Engineer: The target is the Cyanovirin-N domain-containing protein from Calocera cornea HHB12733: MRFLSFAALFGLALAERTGPLRPRQSPQSCDFYKCPSNDARGSDLMAALTSVGTEHTVNCEYFDLTSCYYNYNTGAEDIAPQPCPPAAACVPHSQPITCTSYGCPTILGTTYLDSNFLDIDGLEVWACDYLYSGSQTDTVSCEYFTSMNGQVYSAYSTRPGGASQCPPRISCA

The starting nanobody, numbered sequentially, is: QVQLVESGGGLVQPGRSLRLSCAASGYNISGRVLAWYRQAPGKQRELVASIFRRGVTLYADSVKGRFTISRDNGKNTVYLQMNSLKPEDTAVYYCNVDLGRYWGQGTQVTVSS

The two are predicted to dock like this:
């Protein structure tokens, strides 16, 4: 018998008992959720916000003026009609970020403009600002909690393809 | 407790102007992303204008050149100046702070001959 008696159970367990090699590696172990780079019509992300107030949502705005809101903890639709993506994007767990000082990522097509610390409802945020090459007014901003392993707080840009370049976590200098 | 209170809506003839105001209380709007949205009957809510932390503005194509979003941080207030109004601008206009975090109750704008 395939699972004959205890021998089959032990034999079955040997396949799963070879140490808890990967059984505790959960496929749903997303550390947090972020806005998808495009909506279902292919429109680019204009603005993203991780709301940590009373709503606890991931808020996404696209250049086709689509607004999408997802559950902070699960990435599932909260208020996300078509053409909103069916779920927010999973960001997997990573090693702890231990910056001596914070830096700003490279955003293609832009020049670094400025960086600052912000206080958002008692939470420290590291903000990186950029200006599109050849522009006096077109910008990208990538903003990160300095807590929560550097999770992105917000991303926004005045042109398609800007905000979606913001990495999901804070950069070290 | 955060409140956003819109005012300045009403009935106007095509080609005329209105100025909407949204006064915030219990929340400092300085350094925040502010926006105006609108919703016409039977339609989805749409973004009209946004003003970002550095004063950069974005507009829906349908209002570009006619509408102007602005802020007065000293009065904790965001404005929408609406010029050259068209019947298509008829909607309830909503103030928004922080990309959907806080909403006002809306003010009706009706453009009709």
């Amino acid at each position: 018998m395939r699972f004959l008696s205890f021998a089959a159970l032990f034999g079955l367990a040997l396949a799963e008992r070879t140490g808890p090699l990967r059984p505790r590696q959960s496929p749903q172990s997303c550390d947090f959720y972020k806005c998808p780079s495009n909506d279902a019509r292919g429109s680019d992300l204009m603005a993203a916000l991780t709301s940590v107030g009373t709503e606890h949502t991931v808020n996404c705005e696209y250049f086709d003026l689509t607004s999408c809101y997802y559950n902070y903890n699960t990435g599932a639709e909260d208020i996300a009609p078509q053409p909103c993506p069916p779920a927010a994007a999973c960001v997997p767990h990573s090693q702890p970020i231990t910056c001596t000082s914070y830096g700003c990522p490279t955003i293609l097509g832009t020049t670094y403009l400025d960086s600052n610390f912000l206080d958002i409802d008692g939470l420290e945020v590291w903000a990186c600002d950029y200006l599109y090459s050849g522009s006096q007014t077109d910008t990208v901003s990538c903003e990160y909690f300095t807590s929560m392993n550097g999770q992105v707080y917000s991303a926004y840009s005045t042109r398609p393809g800007g905000a979606s370049q913001c990495p999901p976590r804070i950069s070290c200098a | 407790q955060v409140q956003l209170v819109e005012s300045g809506g009403g009935l106007v003839q095509p080609g005329r102007s209105l100025r909407l105001s949204c006064a915030a209380s219990g929340y400092n709007i300085s350094g925040r992303v502010l926006a105006w949205y609108r919703q016409a009957p039977g339609k989805q809510r749409e973004l009209v204008a946004s003003i970002f932390r550095r004063g950069v503005t974005l507009y829906a194509d349908s209002v570009k050149g006619r509408f102007t979003i602005s802020r007065d941080n000293g009065k904790n207030t965001v404005y929408l100046q609406m010029n050259s109004l068209k019947p298509e601008d008829t909607a309830v206009y909503y103030c928004n702070v922080d990309l959907g975090r806080y909403w006002g109750q809306g003010t009706q704008v009706t453009v009709s001959s």

Analyst: All structures and binding effects here are computed predictions rather than laboratory measurements.

Engineer: What do V56R and Y102F together do to binding?

Analyst: They sharply impair predicted binding. The binder's Val56, in CDR2, rests against the target's Thr158, while Tyr102, in CDR3, has no stable contact. The mutant has no reliable pose. Arginine may crowd that spot, but neither swap is isolated.

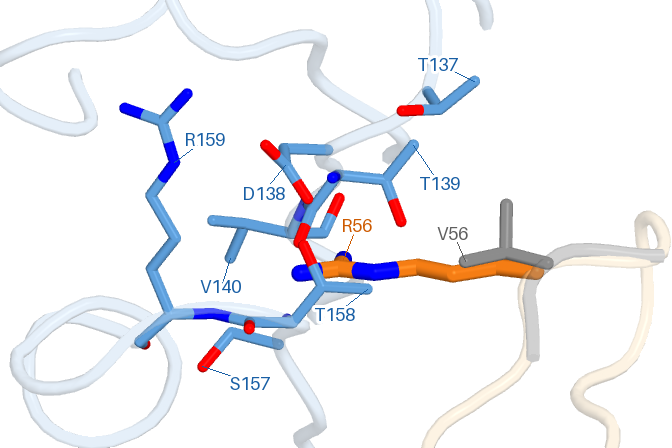
V56R overlaid on the earlier pose near Thr158, with the old side chain gray, the new one orange and target residues blue. Dashes in these pictures mark polar contacts in a single prediction; the description keeps to bonds found in a majority of the models.

Engineer: Does L58Y bind more strongly than the starting design?

Analyst: No, predicted binding is about equal. In CDR2, Leu58 lies against the target's Met46, whereas tyrosine only grazes Thr158. The starting design stays.

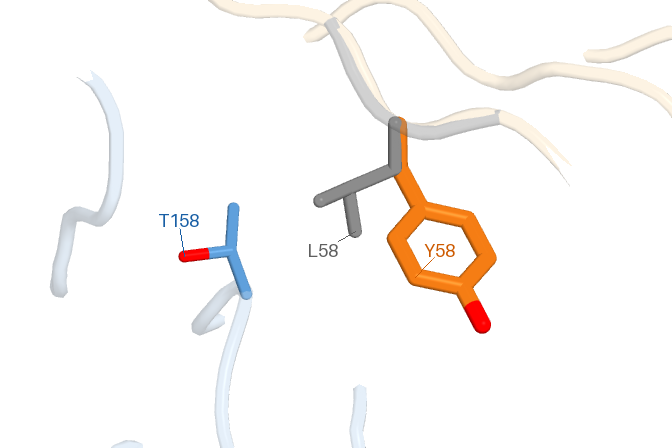
L58Y near the target's Thr158, with the old binder overlaid on the new pose.

Engineer: Would L99V make the binder better?

Analyst: Probably, and by a lot, so it becomes the current lead. Valine keeps this CDR3 position's contacts with the target's Ala47 and Leu49 and its backbone hydrogen bond to Asn59, losing Ala48. The binder's Arg32 takes over from Arg53 in pairing with the target's Glu143, and Phe52 gains the target's Ser157 and Thr158. The shorter side chain may let the whole face settle better.

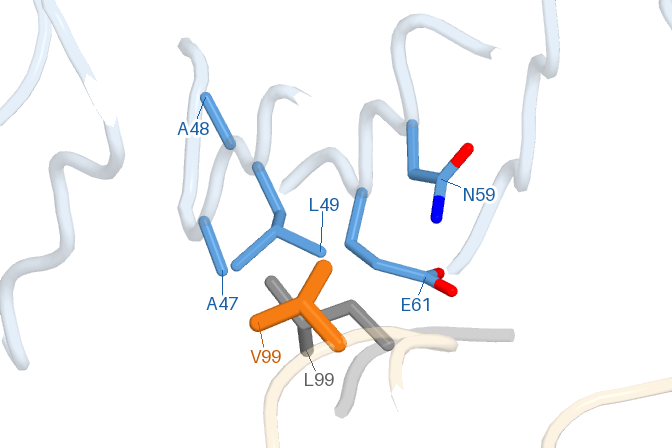
L99V beside the target's Ala47, Leu49 and Asn59.

Engineer: With Val99 in place, does the binder attach better after L58Y?

Analyst: Yes, it is predicted to attach better, and the swap is kept. Leu58 now touches the target's Met46 and Phe63. Tyrosine retains both, adds Thr158 and hydrogen-bonds to its backbone. Its value apparently depends on how the rest of the binder sits.

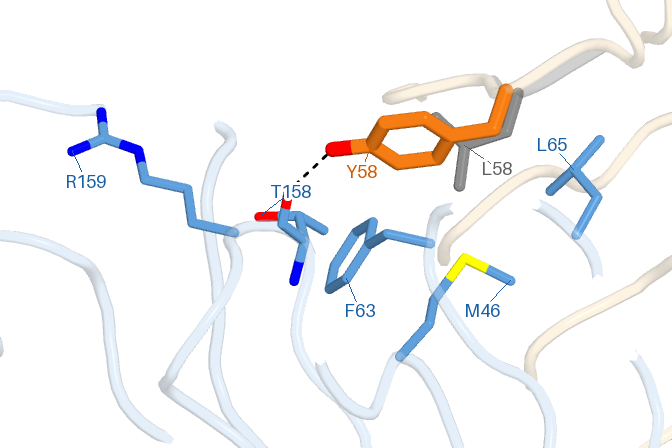
L58Y among the target's Met46, Phe63 and Thr158.

Engineer: How would N28T change engagement with the target?

Analyst: Predicted engagement is essentially unchanged. Neither side chain makes a lasting target contact at this CDR1 position, and Asn28 stays.

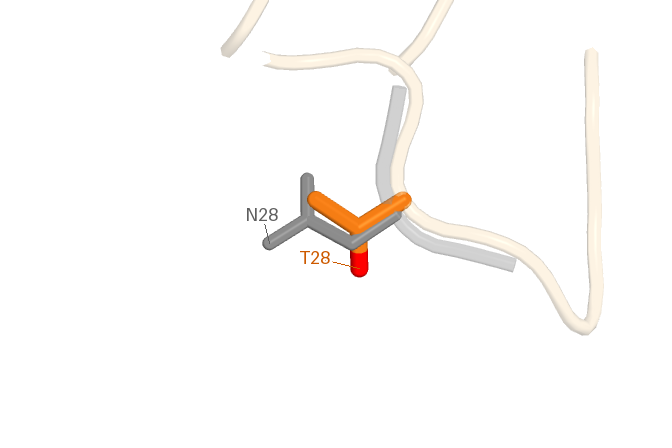
N28T, with no target residue close enough to show.

Engineer: Explain what Y59T does to binding.

Analyst: It enhances predicted binding and joins the current lead. Both tyrosine and threonine at this CDR2 position merely brush the target's Leu65, so the contacts don't explain the gain.

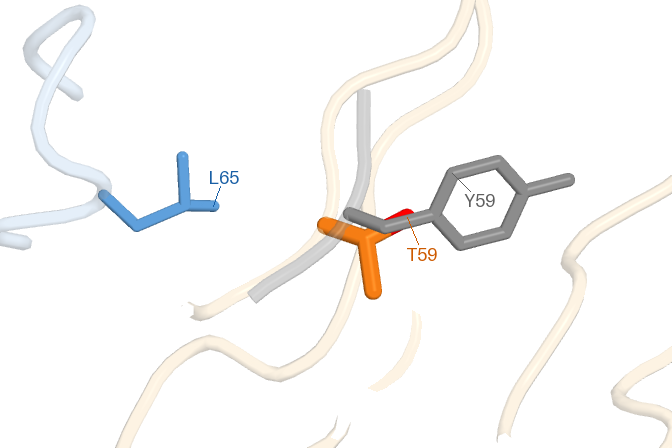
Y59T near the target's Leu65.

Engineer: Does the reversal Y58L bind more strongly than the current lead?

Analyst: No, predicted binding weakens. Leucine keeps the target's Met46 and Phe63 but loses Thr158 and the hydrogen bond, consistent with a role for tyrosine's hydroxyl. In the framework, Tyr37 also loses the target's Ser67, and Leu47 loses Glu61. Tyr58 stays.

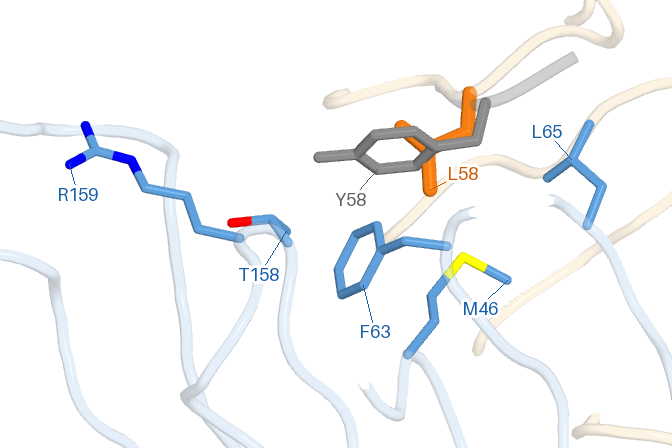
Y58L beside the target's Met46, Phe63 and Thr158.

Engineer: Would R32G improve the binder?

Analyst: Probably not; it looks far worse. Arg32, in CDR1, forms a salt bridge with the target's Glu143. Glycine makes no stable contact and the binder takes a different pose, suggesting that this charge pair helps orient it.

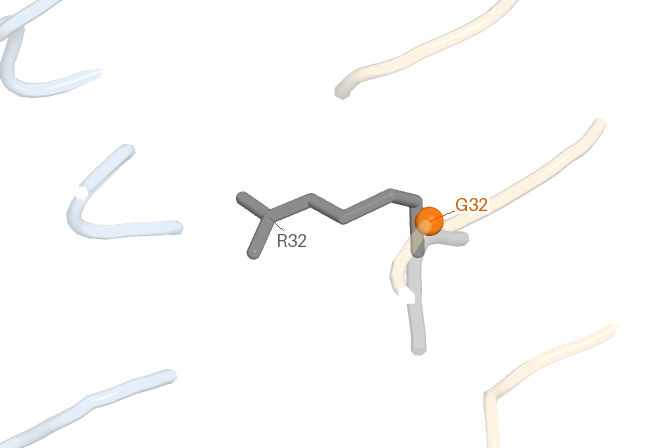
R32G, with the old binder overlaid on the new pose and no target residue close enough to show.

Engineer: After V33I and V99L, does it attach better?

Analyst: No, far less well in the prediction. Val33, in CDR1, sits against the target's Tyr156, which isoleucine only skims. Leu99 retains valine's contacts, but the pose shifts: Arg32 trades the target's Glu143 for Asp121, and Tyr37 loses Ser67. The earlier gain from L99V makes leucine suspect, though either swap could contribute.

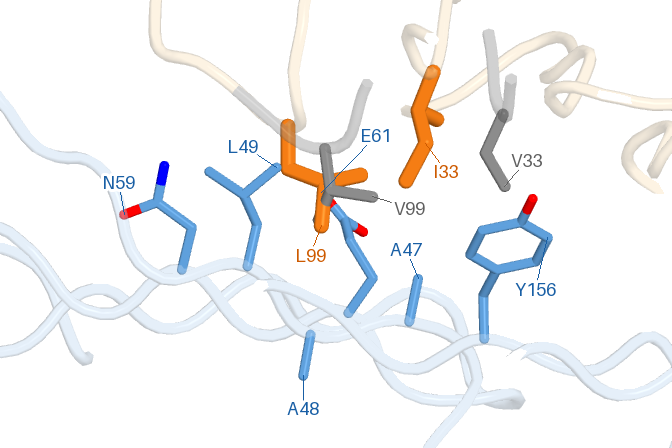
V33I and V99L near the target's Tyr156, Leu49 and Asn59.

Engineer: How would R54K change engagement?

Analyst: It greatly weakens predicted engagement. Arg54, in CDR2, lies along the target's Leu131, Thr137 and Thr139 and hydrogen-bonds to the backbone of Gln136. Lysine keeps only Thr139 among these, forming salt bridges with Asp114 and Asp129 instead, while the binder's Tyr37 loses Ser67. Arginine's reach and flat, hydrogen-bonding tip seem to matter beyond its charge.

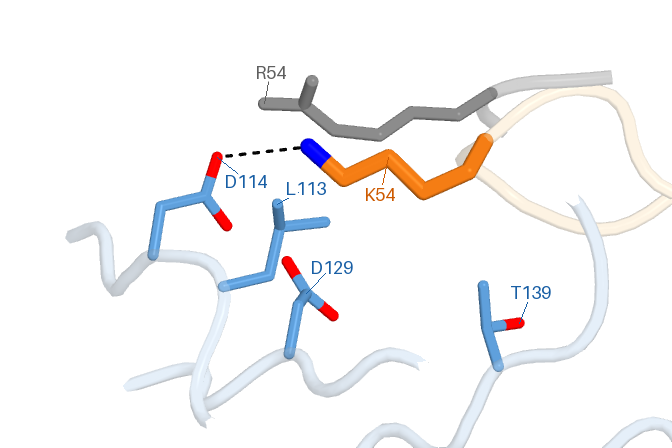
R54K near the target's Asp114, Asp129 and Thr139, with the old binder overlaid on the new pose.

Engineer: What does R32V do to binding?

Analyst: It impairs predicted binding. Valine touches the target's Ile120 but cannot pair with Glu143. The pose shifts, and the binder's Tyr37 and Gln44 lose the target's Ser67 and Pro81, respectively. Hydrophobic contact seems only a partial substitute for the salt bridge.

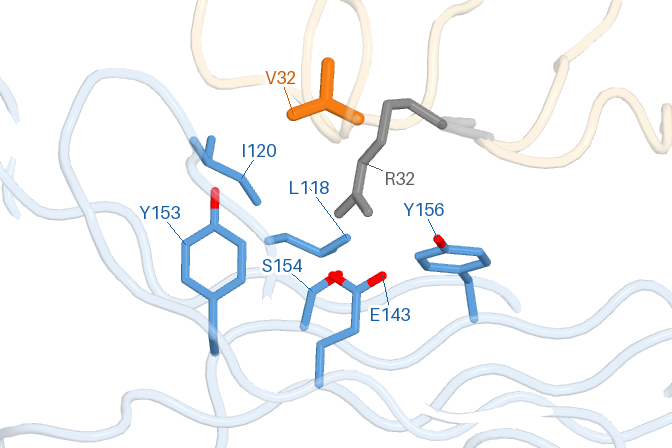
R32V near the target's Ile120 and Glu143.

Engineer: Do V99F and G100P together give stronger binding?

Analyst: No, predicted binding drops steeply, with no dependable pose. Val99 nestles against the target's Ala47, Ala48, Leu49, Asn59 and Glu61, while Gly100 lightly touches Leu49, Asn59 and Tyr69. Phenylalanine adds bulk and proline restricts the backbone, so either might disrupt CDR3.

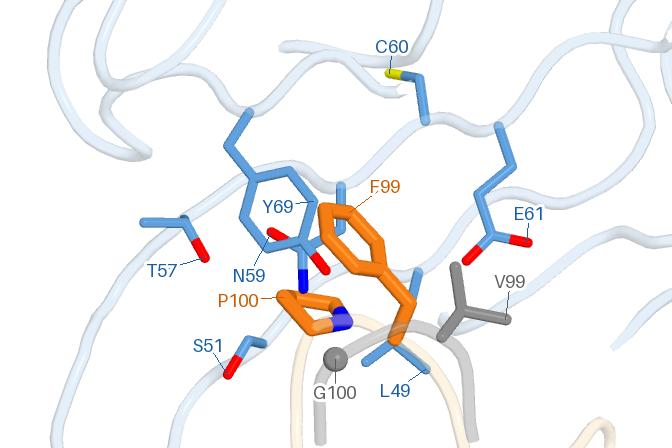
V99F and G100P overlaid on the earlier pose near the target's Leu49, Asn59 and Tyr69.

Engineer: Would R32N make the binder better?

Analyst: Probably not; it looks much worse, and no trustworthy pose emerges. Asparagine is polar but short and neutral. Like glycine and valine, it cannot supply arginine's salt bridge to the target's Glu143, the likely shared problem.

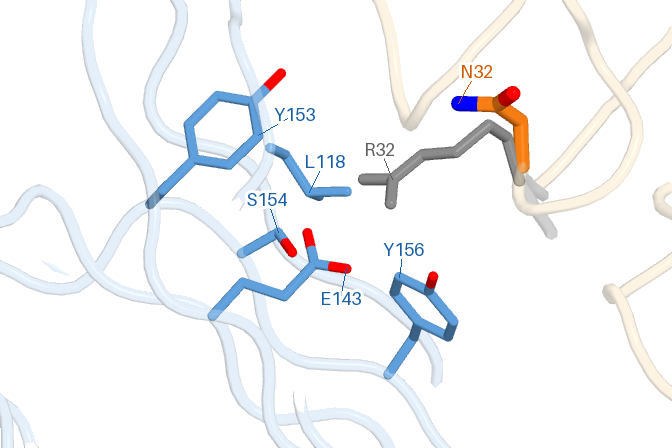
R32N overlaid on the earlier pose near the target's Glu143 and Tyr156.

Engineer: Does it attach better with Y58L and V99F?

Analyst: No, it is modelled to attach far less well. Leu58 again gives up the target's Thr158. Phe99 keeps the backbone bond to Asn59 and reaches Met46, but loses Ala48 and Leu49. Y58L alone costs less, so phenylalanine probably adds to the damage.

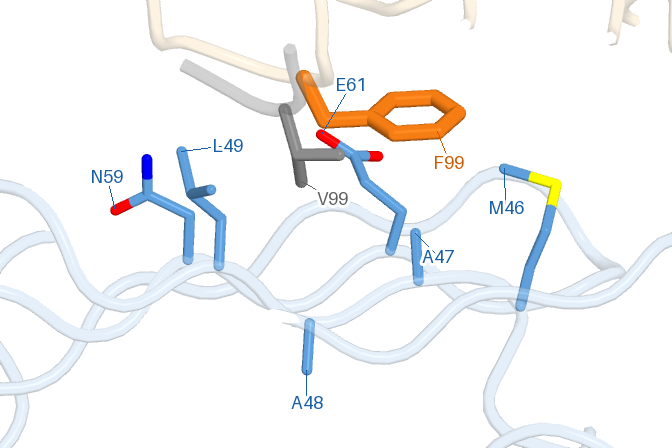
V99F beside the target's Met46, Ala47, Leu49 and Glu61.

Engineer: How would S30G and V33K change engagement?

Analyst: They strengthen predicted engagement, and both enter the current lead. Position 30, in CDR1, has no stable contact either way. Position 33 leaves the target's Tyr156, with lysine lying against Met46 and Ala47 and forming a salt bridge with Glu61. That plausibly outweighs lost contacts, including the binder's Phe52 with Tyr156 and Asp98 with Tyr153, though glycine's share is unknown.

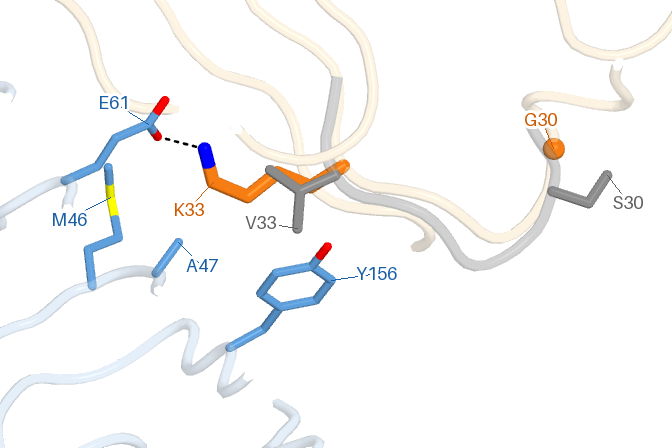
S30G and V33K, with the target's Met46, Ala47, Glu61 and Tyr156.

Engineer: Explain what V99F does on its own.

Analyst: It severely impairs predicted binding, leaving no reliable pose. Val99 now fits among the target's Leu49, Asn59, Glu61 and Tyr156. Together with the leucine results, this suggests the space suits a compact side chain.

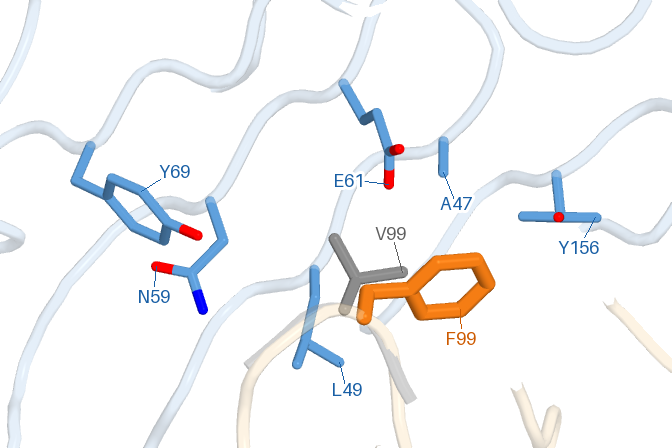
V99F near the target's Leu49, Asn59, Glu61 and Tyr156.

Engineer: Does R54Q bind more strongly than the current lead?

Analyst: No, predicted binding is much weaker. Arginine's hydrogen bond to the target's Gln136 backbone and its contact with Thr137 disappear, and glutamine just brushes Thr139. The binder's Trp103 also loses the target's Tyr69. Like lysine, glutamine seems unable to hold that loop.

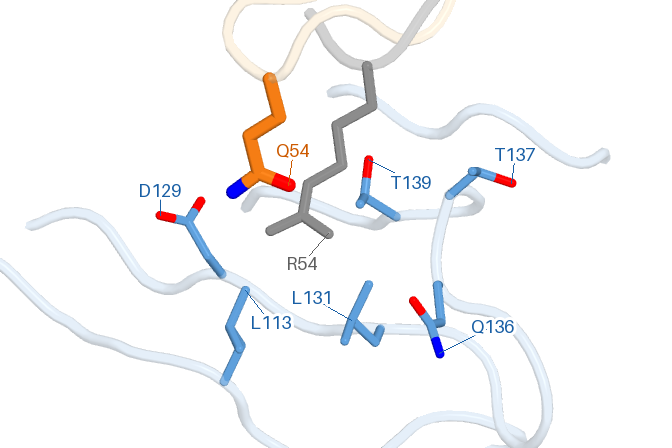
R54Q near the target's Gln136, Thr137 and Thr139.

Engineer: Would G100N and R101D improve the binder?

Analyst: Probably not; they look far worse. In CDR3, Gly100 makes a backbone hydrogen bond to the target's Tyr69, while Arg101 lies against Leu49 and Ile120 and pairs with Asp121. The replacements only graze the target around Thr54, the pose shifts, and Arg32 loses Glu143. Repulsion from Asp121 is plausible, but the swaps cannot be separated.

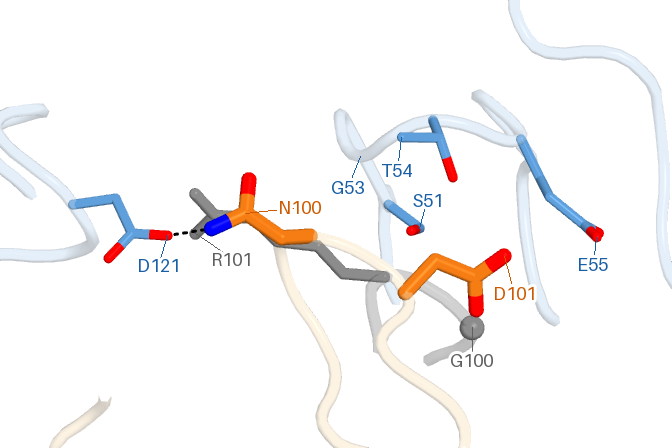
G100N and R101D near the target's Thr54 and Asp121, with the old binder overlaid on the new pose.

Engineer: Which design comes out best overall?

Analyst: The one carrying S30G, V33K, L58Y, Y59T and L99V, predicted to bind far better than the start: QVQLVESGGGLVQPGRSLRLSCAASGYNIGGRKLAWYRQAPGKQRELVASIFRRGVTYTADSVKGRFTISRDNGKNTVYLQMNSLKPEDTAVYYCNVDVGRYWGQGTQVTVSS

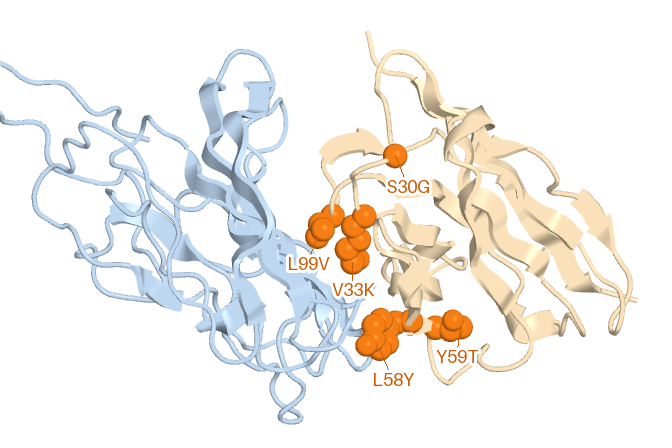
The final complex, with the target pale blue, the binder pale orange and changed side chains as orange spheres.

Engineer: What does this target want from a binder?

Analyst: The predictions favor long, positive side chains facing its acidic residues: the binder's Arg32 at Glu143, Lys33 at Glu61, Arg53 at Asp129 and Arg101 at Asp121. Arg32 has the clearest support. Position 54 also prefers arginine, apparently to hold the target's Gln136 backbone.

They favor compact valine at 99, against the target's Leu49 and Asn59, and alongside it tyrosine at 58, spanning Met46, Phe63 and Thr158. Threonine at 59 helps for unclear reasons. The binder's Phe52, Val56, Gly100 and framework residues, notably Tyr37, fill out the modelled interface.

Avoid bulk at 99, short neutral residues at 32, and lysine or glutamine at 54. The paired swaps also advise caution with arginine at 56, replacing Gly100, or an acid at 101.